Student: Which surface of the target does this antibody Fv cover?

Tutor: The target is an N-acetyltransferase from Rheinheimera, and the Fv covers a short helical stretch, nearby strands and a bit of loop. All structures and binding changes here are computed predictions, not observations.

Student: The target sequence is: MQVQHQIPQCCFIYQAEGAEARLEYRLFQAQGQPAVDLYHTFVPPEFRGQGIAALLTTAALEWARQQHLQIHASCSYVARQLEVSGKN

The starting design is: VH: QVQLQESGPGLVKPSETLSLTCAVSGYSISSGNLWGWIRQPPGKGLEWIGSIYHNGSTAYNPSLKSRVTISVDTSKNQFSLKLSSVTAADTAVYYCAGIYLFIEGVLNWGQGTLVTVSS VL: QSVLTQPPSVSAAPGQKVTISCSGSSSNSGGYYVSWYQQLPGTAPKLLIYDNSKRPSGIPDRFSGSKSGTSATLGITGLQTGDEADYYCGTKDRSLGYVFGGGTKLEIK

Co-folded model of the target and the binder:
């Protein structure tokens, strides 16, 4: 079960059985500071109920923290996950 | 100041491979960014060909993907384009480009080099 | 032709204002930030506007950008003869990678 980070496409993907889930992001400058917006998560019906959205989100957040990016979440799933975790 | 300079043959025969190199100065390719190729047929608009990150991962325009290879040589601070099986439709000015990830746009452009496909 | 539609040309007198439109879809300009590029005659393009509305250092504030839905607009006020150029919008597309509009020639008359 591997999440792949496709940097030129600005996404994290998970592929299995001919289906693909993905989390899309956009890098930008927030008042001169490097930032990332995690703005779209797609999980196909084949993967529902398997925690794939959480897997993608965890990978993206870990990467963003390692890169010292200010984290924004216009995707409601990711925003809710950040609120519940209490992590900054 | 970041500078990009295209080099390669200006004339390519039909069915052969167009091959260009971009030399980057004033910035290390290994420091980040995407590096890409964009072309413009004479009197026409711009077409993105593809991009590469310094770890070798690529994205290509789907209409060209079967014929395009973009490569990077970090030791020479260069990246390259190969476009196979060219026809007259591939005649264009070819620009190498620096694509700054944090603006999702083409920040740096080379001066462009005309490549003509002709017998 | 291009999935981003621009008018082929616009014209105005020095000192006036013009707008240039860029119309896309939910697969591109509706979901991604739009950039604008200026291509002066005989030169490579340069970045004029990014993130829909932001100017790189060195671009005067008489250049502006906006986006509403799938439509982006470049505005140029106080037109000068040196503004005569081709203008392209560009954005990501979910399936096509990066796409440019067909270009708009600005003529100063």
């Amino acid at each position: 079960m591997q999440v792949q980070h496709q940097i030129p496409q600005c996404c994290f993907i998970y592929q299995a059985e001919g289906a693909e889930a993905r989390l899309e992001y956009r890098l930008f400058q927030a008042q001169g500071q490097p930032a990332v917006d995690l703005y779209h998560t797609f999980v196909p019906p084949e993967f529902r109920g398997q925690g794939i959205a959480a897997l993608l989100t965890t990978a993206a957040l870990e990467w963003a923290r390692q890169q010292h990016l200010q984290i924004h979440a216009s995707c409601s799933y990711v925003a809710r996950q950040l609120e519940v975790s209490g992590k900054n | 100041q970041v500078q990009l300079q295209e080099s390669g043959p200006g004339l390519v025969k039909p069915s052969e491979t167009l091959s260009l190199t971009c030399a980057v100065s004033g910035y290390s390719i290994s420091s980040g960014n995407l590096w890409g190729w964009i072309r413009q047929p004479p009197g026409k608009g711009l077409e993105w060909i593809g991009s590469i990150y310094h770890n070798g991962s690529t994205a290509y325009n789907p209409s060209l993907k079967s014929r395009v290879t973009i490569s990077v040589d970090t030791s020479k601070n260069q990246f390259s384009l190969k476009l196979s099986s060219v026809t007259a439709a591939d005649t264009a000015v070819y620009y190498c480009a620096g694509i700054y990830l944090f603006i999702e746009g083409v920040l740096n452009w080379g001066q462009g080099t005309l490549v003509t496909v002709s017998s | 032709q291009s999935v981003l539609t621009q008018p082929p040309s616009v014209s105005a007198a020095p000192g006036q204002k013009v707008t240039i439109s860029c119309s896309g879809s939910s697969s591109n300009s509706g979901g991604y930030y739009v950039s604008w590029y200026q291509q002066l005659p005989g030169t490579a393009p340069k970045l004029l506007i990014y993130d829909n509305s932001k100017r790189p250092s060195g671009i005067p504030d008489r250049f502006s950008g906006s986006k509403s839905g799938t439509s982006a607009t470049l505005g140029i006020t106080g037109l000068q003869t040196g503004d005569e150029a081709d203008y392209y919008c560009g954005t990501k597309d979910r399936s096509l990678g990066y796409v440019f509009g067909g270009g708009t020639k600005l003529e100063i008359k």

Tutor: Numbering runs sequentially along each chain. Binder residues carry VH or VL; all others belong to the target.

Student: VL Tyr32, in CDR-L1, hydrogen-bonds to Glu24 and rests against Tyr39. Before I order VL Tyr32→Arg, is it predicted to hurt binding?

Tutor: No, it helps, and becomes the best design so far. The arginine keeps the Tyr39 contact and hydrogen-bonds to both Tyr39 and the Tyr25 backbone. A flexible, positive side chain may suit the surroundings of acidic Glu24.

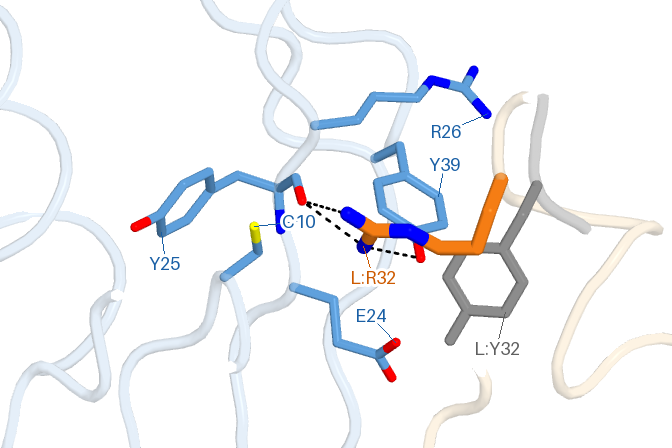
VL Tyr32→Arg near Glu24, Tyr25 and Tyr39, with the old side chain gray, the new one orange and target residues blue. Here and below, any dashes link polar atoms that lie close in one sampled model; the description keeps to bonds found in a majority of the models.

Student: VL Arg94, in CDR-L3, forms a salt bridge with Glu24. How should VL Arg94→Gln rank against the best design so far?

Tutor: Below it in predicted binding. Glutamine only grazes Glu24, and losing the charge pair probably explains the drop.

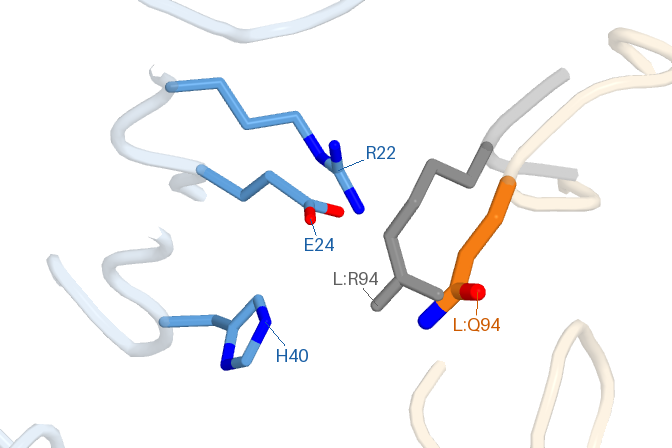
VL Arg94→Gln with Arg22, Glu24 and His40.

Student: VH Leu34, in CDR-H1, sits against Pro8. If we make VH Leu34→Trp, do we lose predicted affinity?

Tutor: Yes, a great deal. No reliable binding pose emerges, so I can only infer that the large ring doesn't fit beside Pro8.

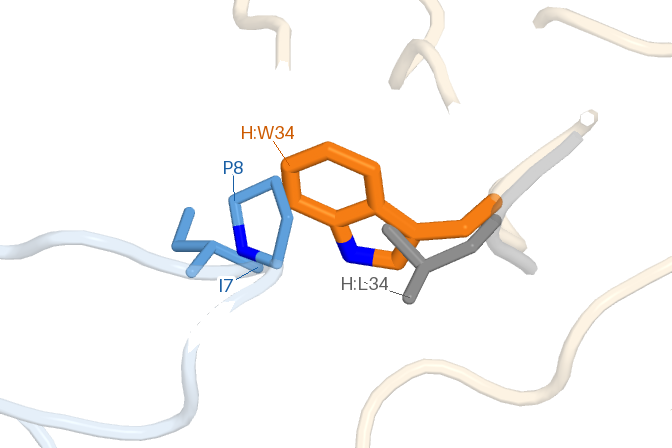
VH Leu34→Trp, laid onto the earlier design's pose, with Ile7 and Pro8.

Student: Back at the salt bridge to Glu24, would VL Arg94→Val be expected to hurt binding?

Tutor: Yes, binding suffers. Valine merely brushes Glu24 and Tyr39. Neither a polar nor a nonpolar neutral residue replaces arginine, which points to its charge and reach.

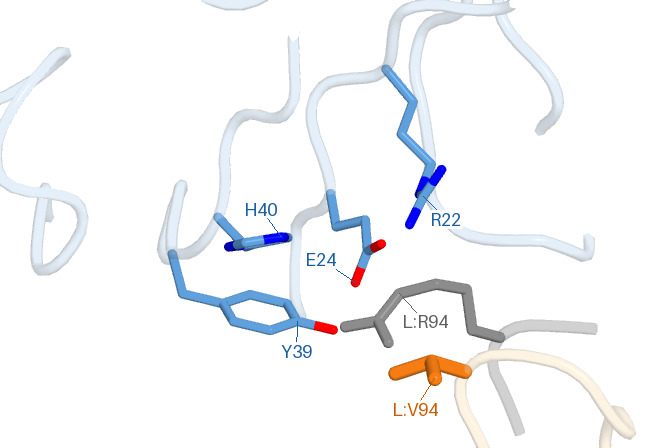
VL Arg94→Val with Arg22, Glu24, Tyr39 and His40.

Student: VH Ala59, in CDR-H2, touches Gln9, and VH Leu101, in CDR-H3, touches Leu27. Where does VH Ala59→Asp plus VH Leu101→Met rank?

Tutor: Above the best design so far in predicted binding, so both carry forward. The aspartate touches Pro8 as well as Gln9, while the flexible methionine spans hydrophobic Ile7 and Leu27. Fuller packing may help, but neither mutation can be credited alone.

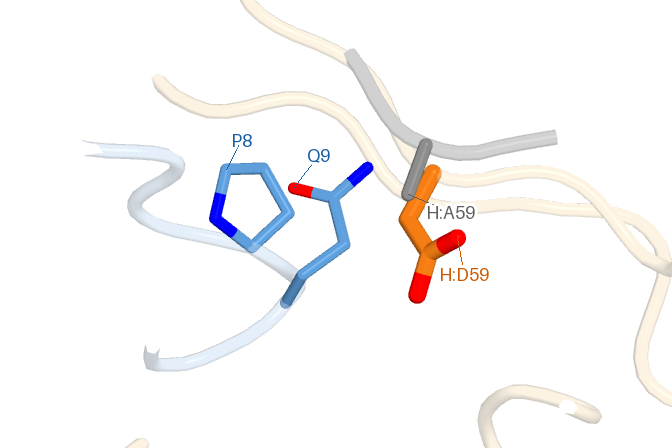
VH Ala59→Asp with Pro8 and Gln9.

Student: VL Gly31 hydrogen-bonds to Arg26 through its backbone. VL Lys92 hydrogen-bonds to the Pro8 backbone and contacts Gln9 and Cys10. Do VL Gly31→Tyr and VL Lys92→Ser cost affinity?

Tutor: Yes, predicted affinity falls sharply, and the pose becomes uncertain. Serine may be too short to reach Pro8, or tyrosine may crowd the loop; this candidate can't separate the two.

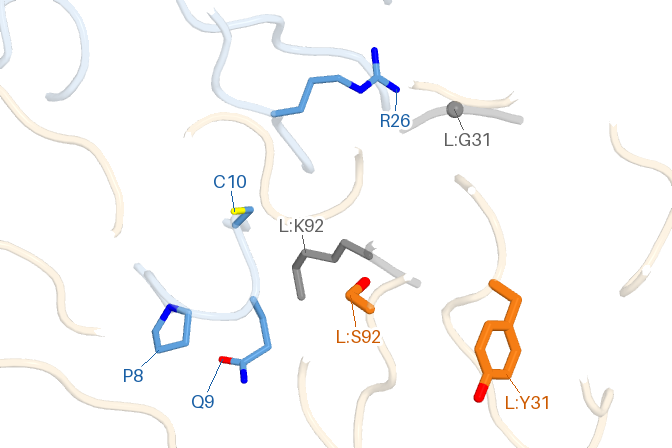
VL Gly31→Tyr and VL Lys92→Ser with Pro8, Gln9, Cys10 and Arg26.

Student: VL Tyr33 lies against Arg26 and Phe28, and VH Leu34 against Pro8. Would VH Leu34→Glu with VL Tyr33→Thr hurt binding?

Tutor: Yes, severely in the prediction, with no dependable pose. Putting a charge against proline and removing a broad aromatic face are both plausible causes.

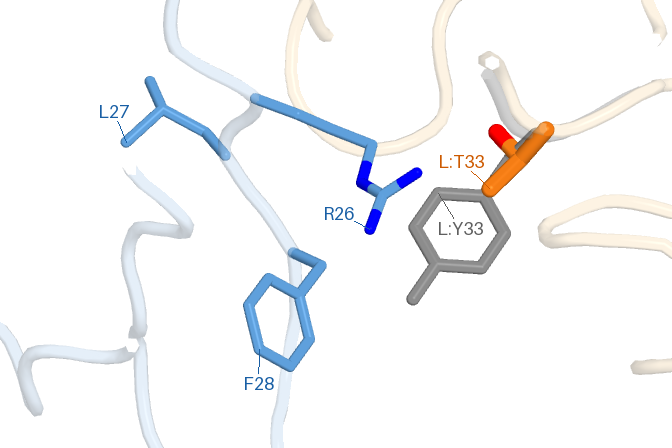
VL Tyr33→Thr, laid onto the earlier design's pose, with Arg26, Leu27 and Phe28.

Student: VH Asp59 touches Pro8 and Gln9, and VL Gly31 has its backbone bond to Arg26. How does VH Asp59→Gln with VL Gly31→Ser rank?

Tutor: About level in predicted binding, so the best design so far stands. Both positions keep those contacts, suggesting that VH position 59 doesn't need a negative charge.

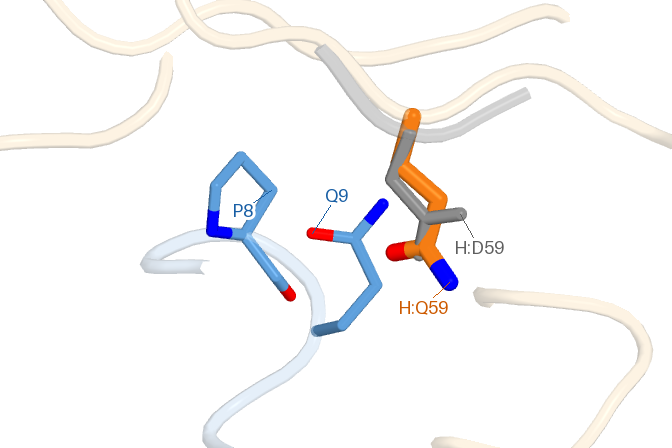
VH Asp59→Gln with Pro8 and Gln9.

Student: At those same contacts, do we lose affinity with VH Asp59→His and VL Gly31→Asp?

Tutor: No, predicted affinity is roughly kept, and we retain the previous design. Histidine still meets Pro8 and Gln9; the aspartate keeps the backbone bond and also touches Tyr39. VL Lys92 loses its packing against Gln9 and Cys10, perhaps offsetting any gain.

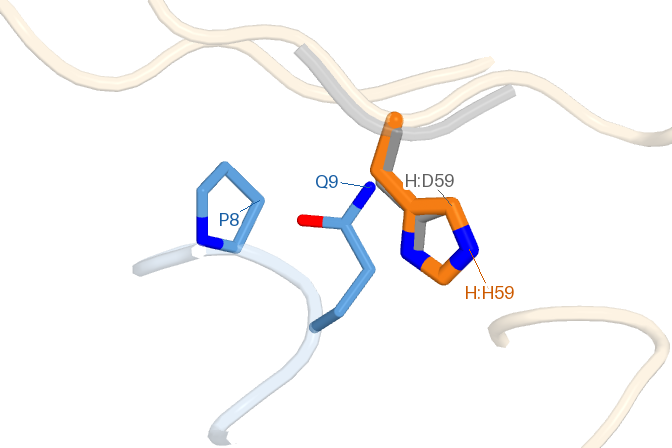
VH Asp59→His with Pro8 and Gln9.

Student: VH Ser57 also touches Pro8. Is VH Ser57→Glu together with VH Asp59→Glu expected to hurt binding?

Tutor: Yes, greatly. Both glutamates touch Pro8, but VH position 59 loses Gln9, VH Leu34 loses Pro8, and the VH Thr58 backbone no longer hydrogen-bonds to Gln9. Two long acidic side chains may repel each other and disturb the fit around the helix.

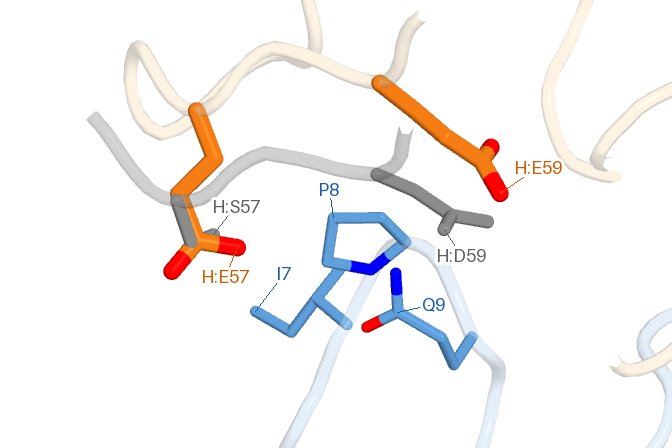
VH Ser57→Glu and VH Asp59→Glu with Ile7, Pro8 and Gln9.

Student: VH Glu104, in CDR-H3, only skims Cys10, Arg26 and Leu27. Where does VH Glu104→Val rank?

Tutor: Below the best design so far in predicted binding. Valine makes no lasting contact, and VL Arg32 ends up near the like-charged Arg26 and loses its hydrogen bond to Tyr39. The glutamate probably helps balance this positive patch.

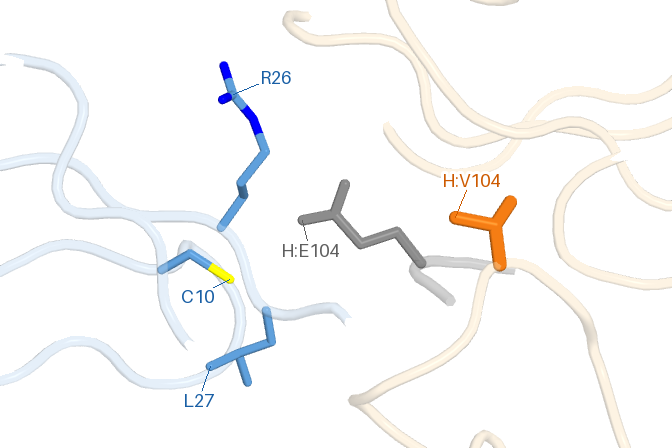
VH Glu104→Val with Cys10, Arg26 and Leu27.

Student: VL Arg32 hydrogen-bonds to Tyr39 and the Tyr25 backbone. If we make VL Arg32→Lys, do we lose affinity?

Tutor: No, we are predicted to gain it, and lysine carries forward. It has no stable target contact, but VL Asp51 regains a salt bridge with Arg26, and VH Glu104 settles against Arg26 too. Lysine may keep a useful charge while interfering less with these partners, so the arginine's hydrogen bonds look dispensable.

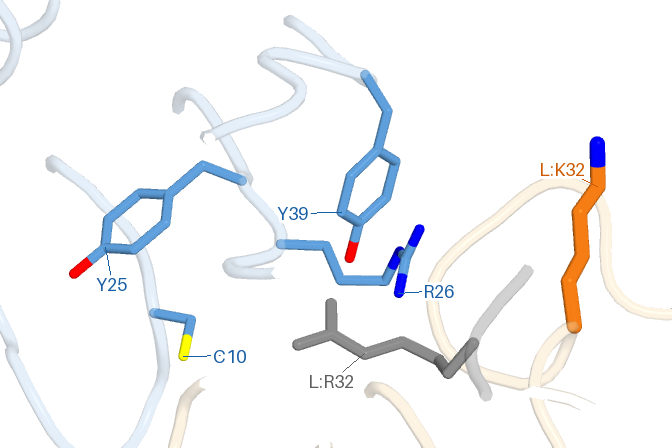
VL Arg32→Lys with Cys10, Tyr25, Arg26 and Tyr39.

Student: VH Tyr100 just grazes Gln29, and VL Gly31 now has no consistent contact. Would VH Tyr100→Asp with VL Gly31→Ile hurt binding?

Tutor: No, predicted binding improves, making this the best design so far. Neither new residue steadily touches the target, so the contacts don't explain the gain, and we can't tell which mutation is responsible.

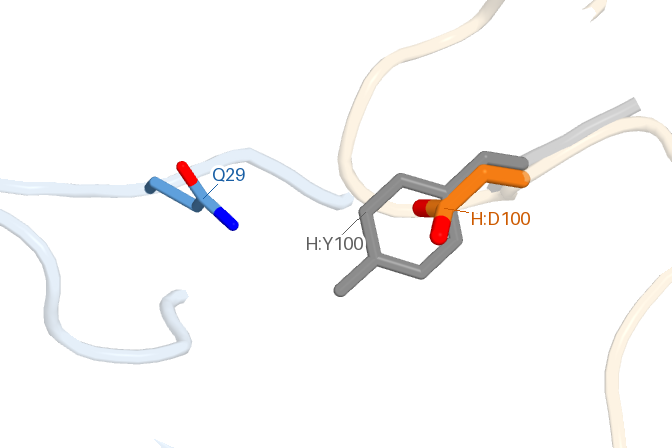
VH Tyr100→Asp with Gln29.

Student: VL Leu96, in CDR-L3, makes no regular contact with the target. How does VL Leu96→Ser rank?

Tutor: About level in predicted binding, so leucine stays. Serine makes no regular contact either, which likely explains the indifference.

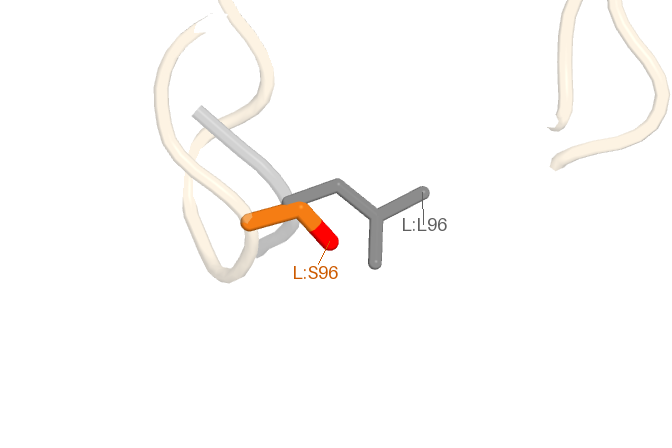
VL Leu96→Ser, with no target residue close enough to be drawn.

Student: VH Phe102, in CDR-H3, nestles against Leu27, Phe28, Pro34 and Leu69. Does VH Phe102→Leu cost affinity?

Tutor: Yes, the predicted loss is large. Leucine keeps Leu27, Phe28 and Pro34 and picks up Gln29, but loses Leu69. This hydrophobic patch seems to need the ring's reach and flat face.

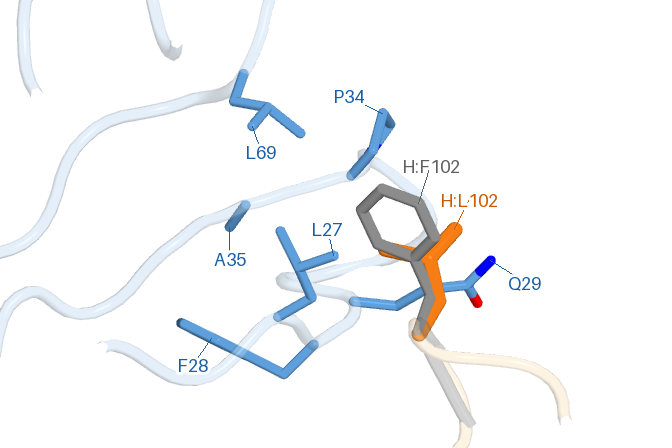
VH Phe102→Leu with Leu27, Phe28, Gln29, Pro34 and Leu69.

Student: Which design is best overall?

Tutor: The one with VH Ala59→Asp, VH Tyr100→Asp, VH Leu101→Met, VL Gly31→Ile and VL Tyr32→Lys. It is predicted to bind far better than the starting design, with a confidently modelled interface.

Its sequence is: VH: QVQLQESGPGLVKPSETLSLTCAVSGYSISSGNLWGWIRQPPGKGLEWIGSIYHNGSTDYNPSLKSRVTISVDTSKNQFSLKLSSVTAADTAVYYCAGIDMFIEGVLNWGQGTLVTVSS VL: QSVLTQPPSVSAAPGQKVTISCSGSSSNSGIKYVSWYQQLPGTAPKLLIYDNSKRPSGIPDRFSGSKSGTSATLGITGLQTGDEADYYCGTKDRSLGYVFGGGTKLEIK

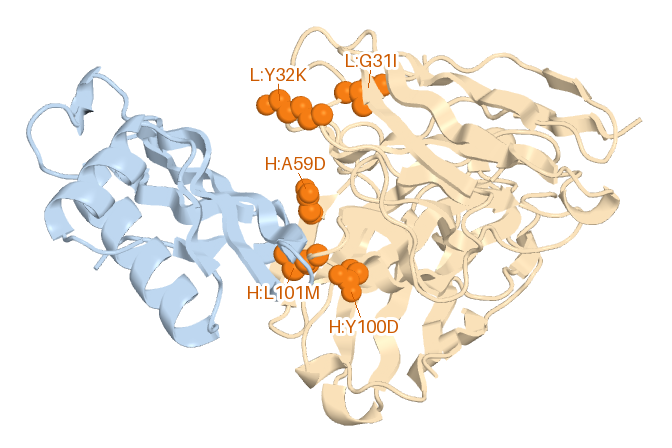
The whole final complex, with the target pale blue, the binder pale orange and side chains that differ from the start as orange spheres.

Student: So what does this target want from a binder?

Tutor: The predictions favor an aromatic ring at VH 102 for the patch running from Leu27 to Leu69, and a modest hydrophobic side chain at VH 34 against Pro8. They favor complementary charges: VL Arg94 for Glu24, and VH Glu104 and VL Asp51 for Arg26. At VL 32, lysine beats arginine, which beats tyrosine.

VH Met101, VL Tyr33 and VL Lys92 look worth keeping, though each changes only alongside another mutation. VH 59 and VL 96 appear more tolerant. Avoid tryptophan at VH 34, paired glutamates at VH 57 and 59, shrinking VH Phe102, and neutralizing VL Arg94 or VH Glu104.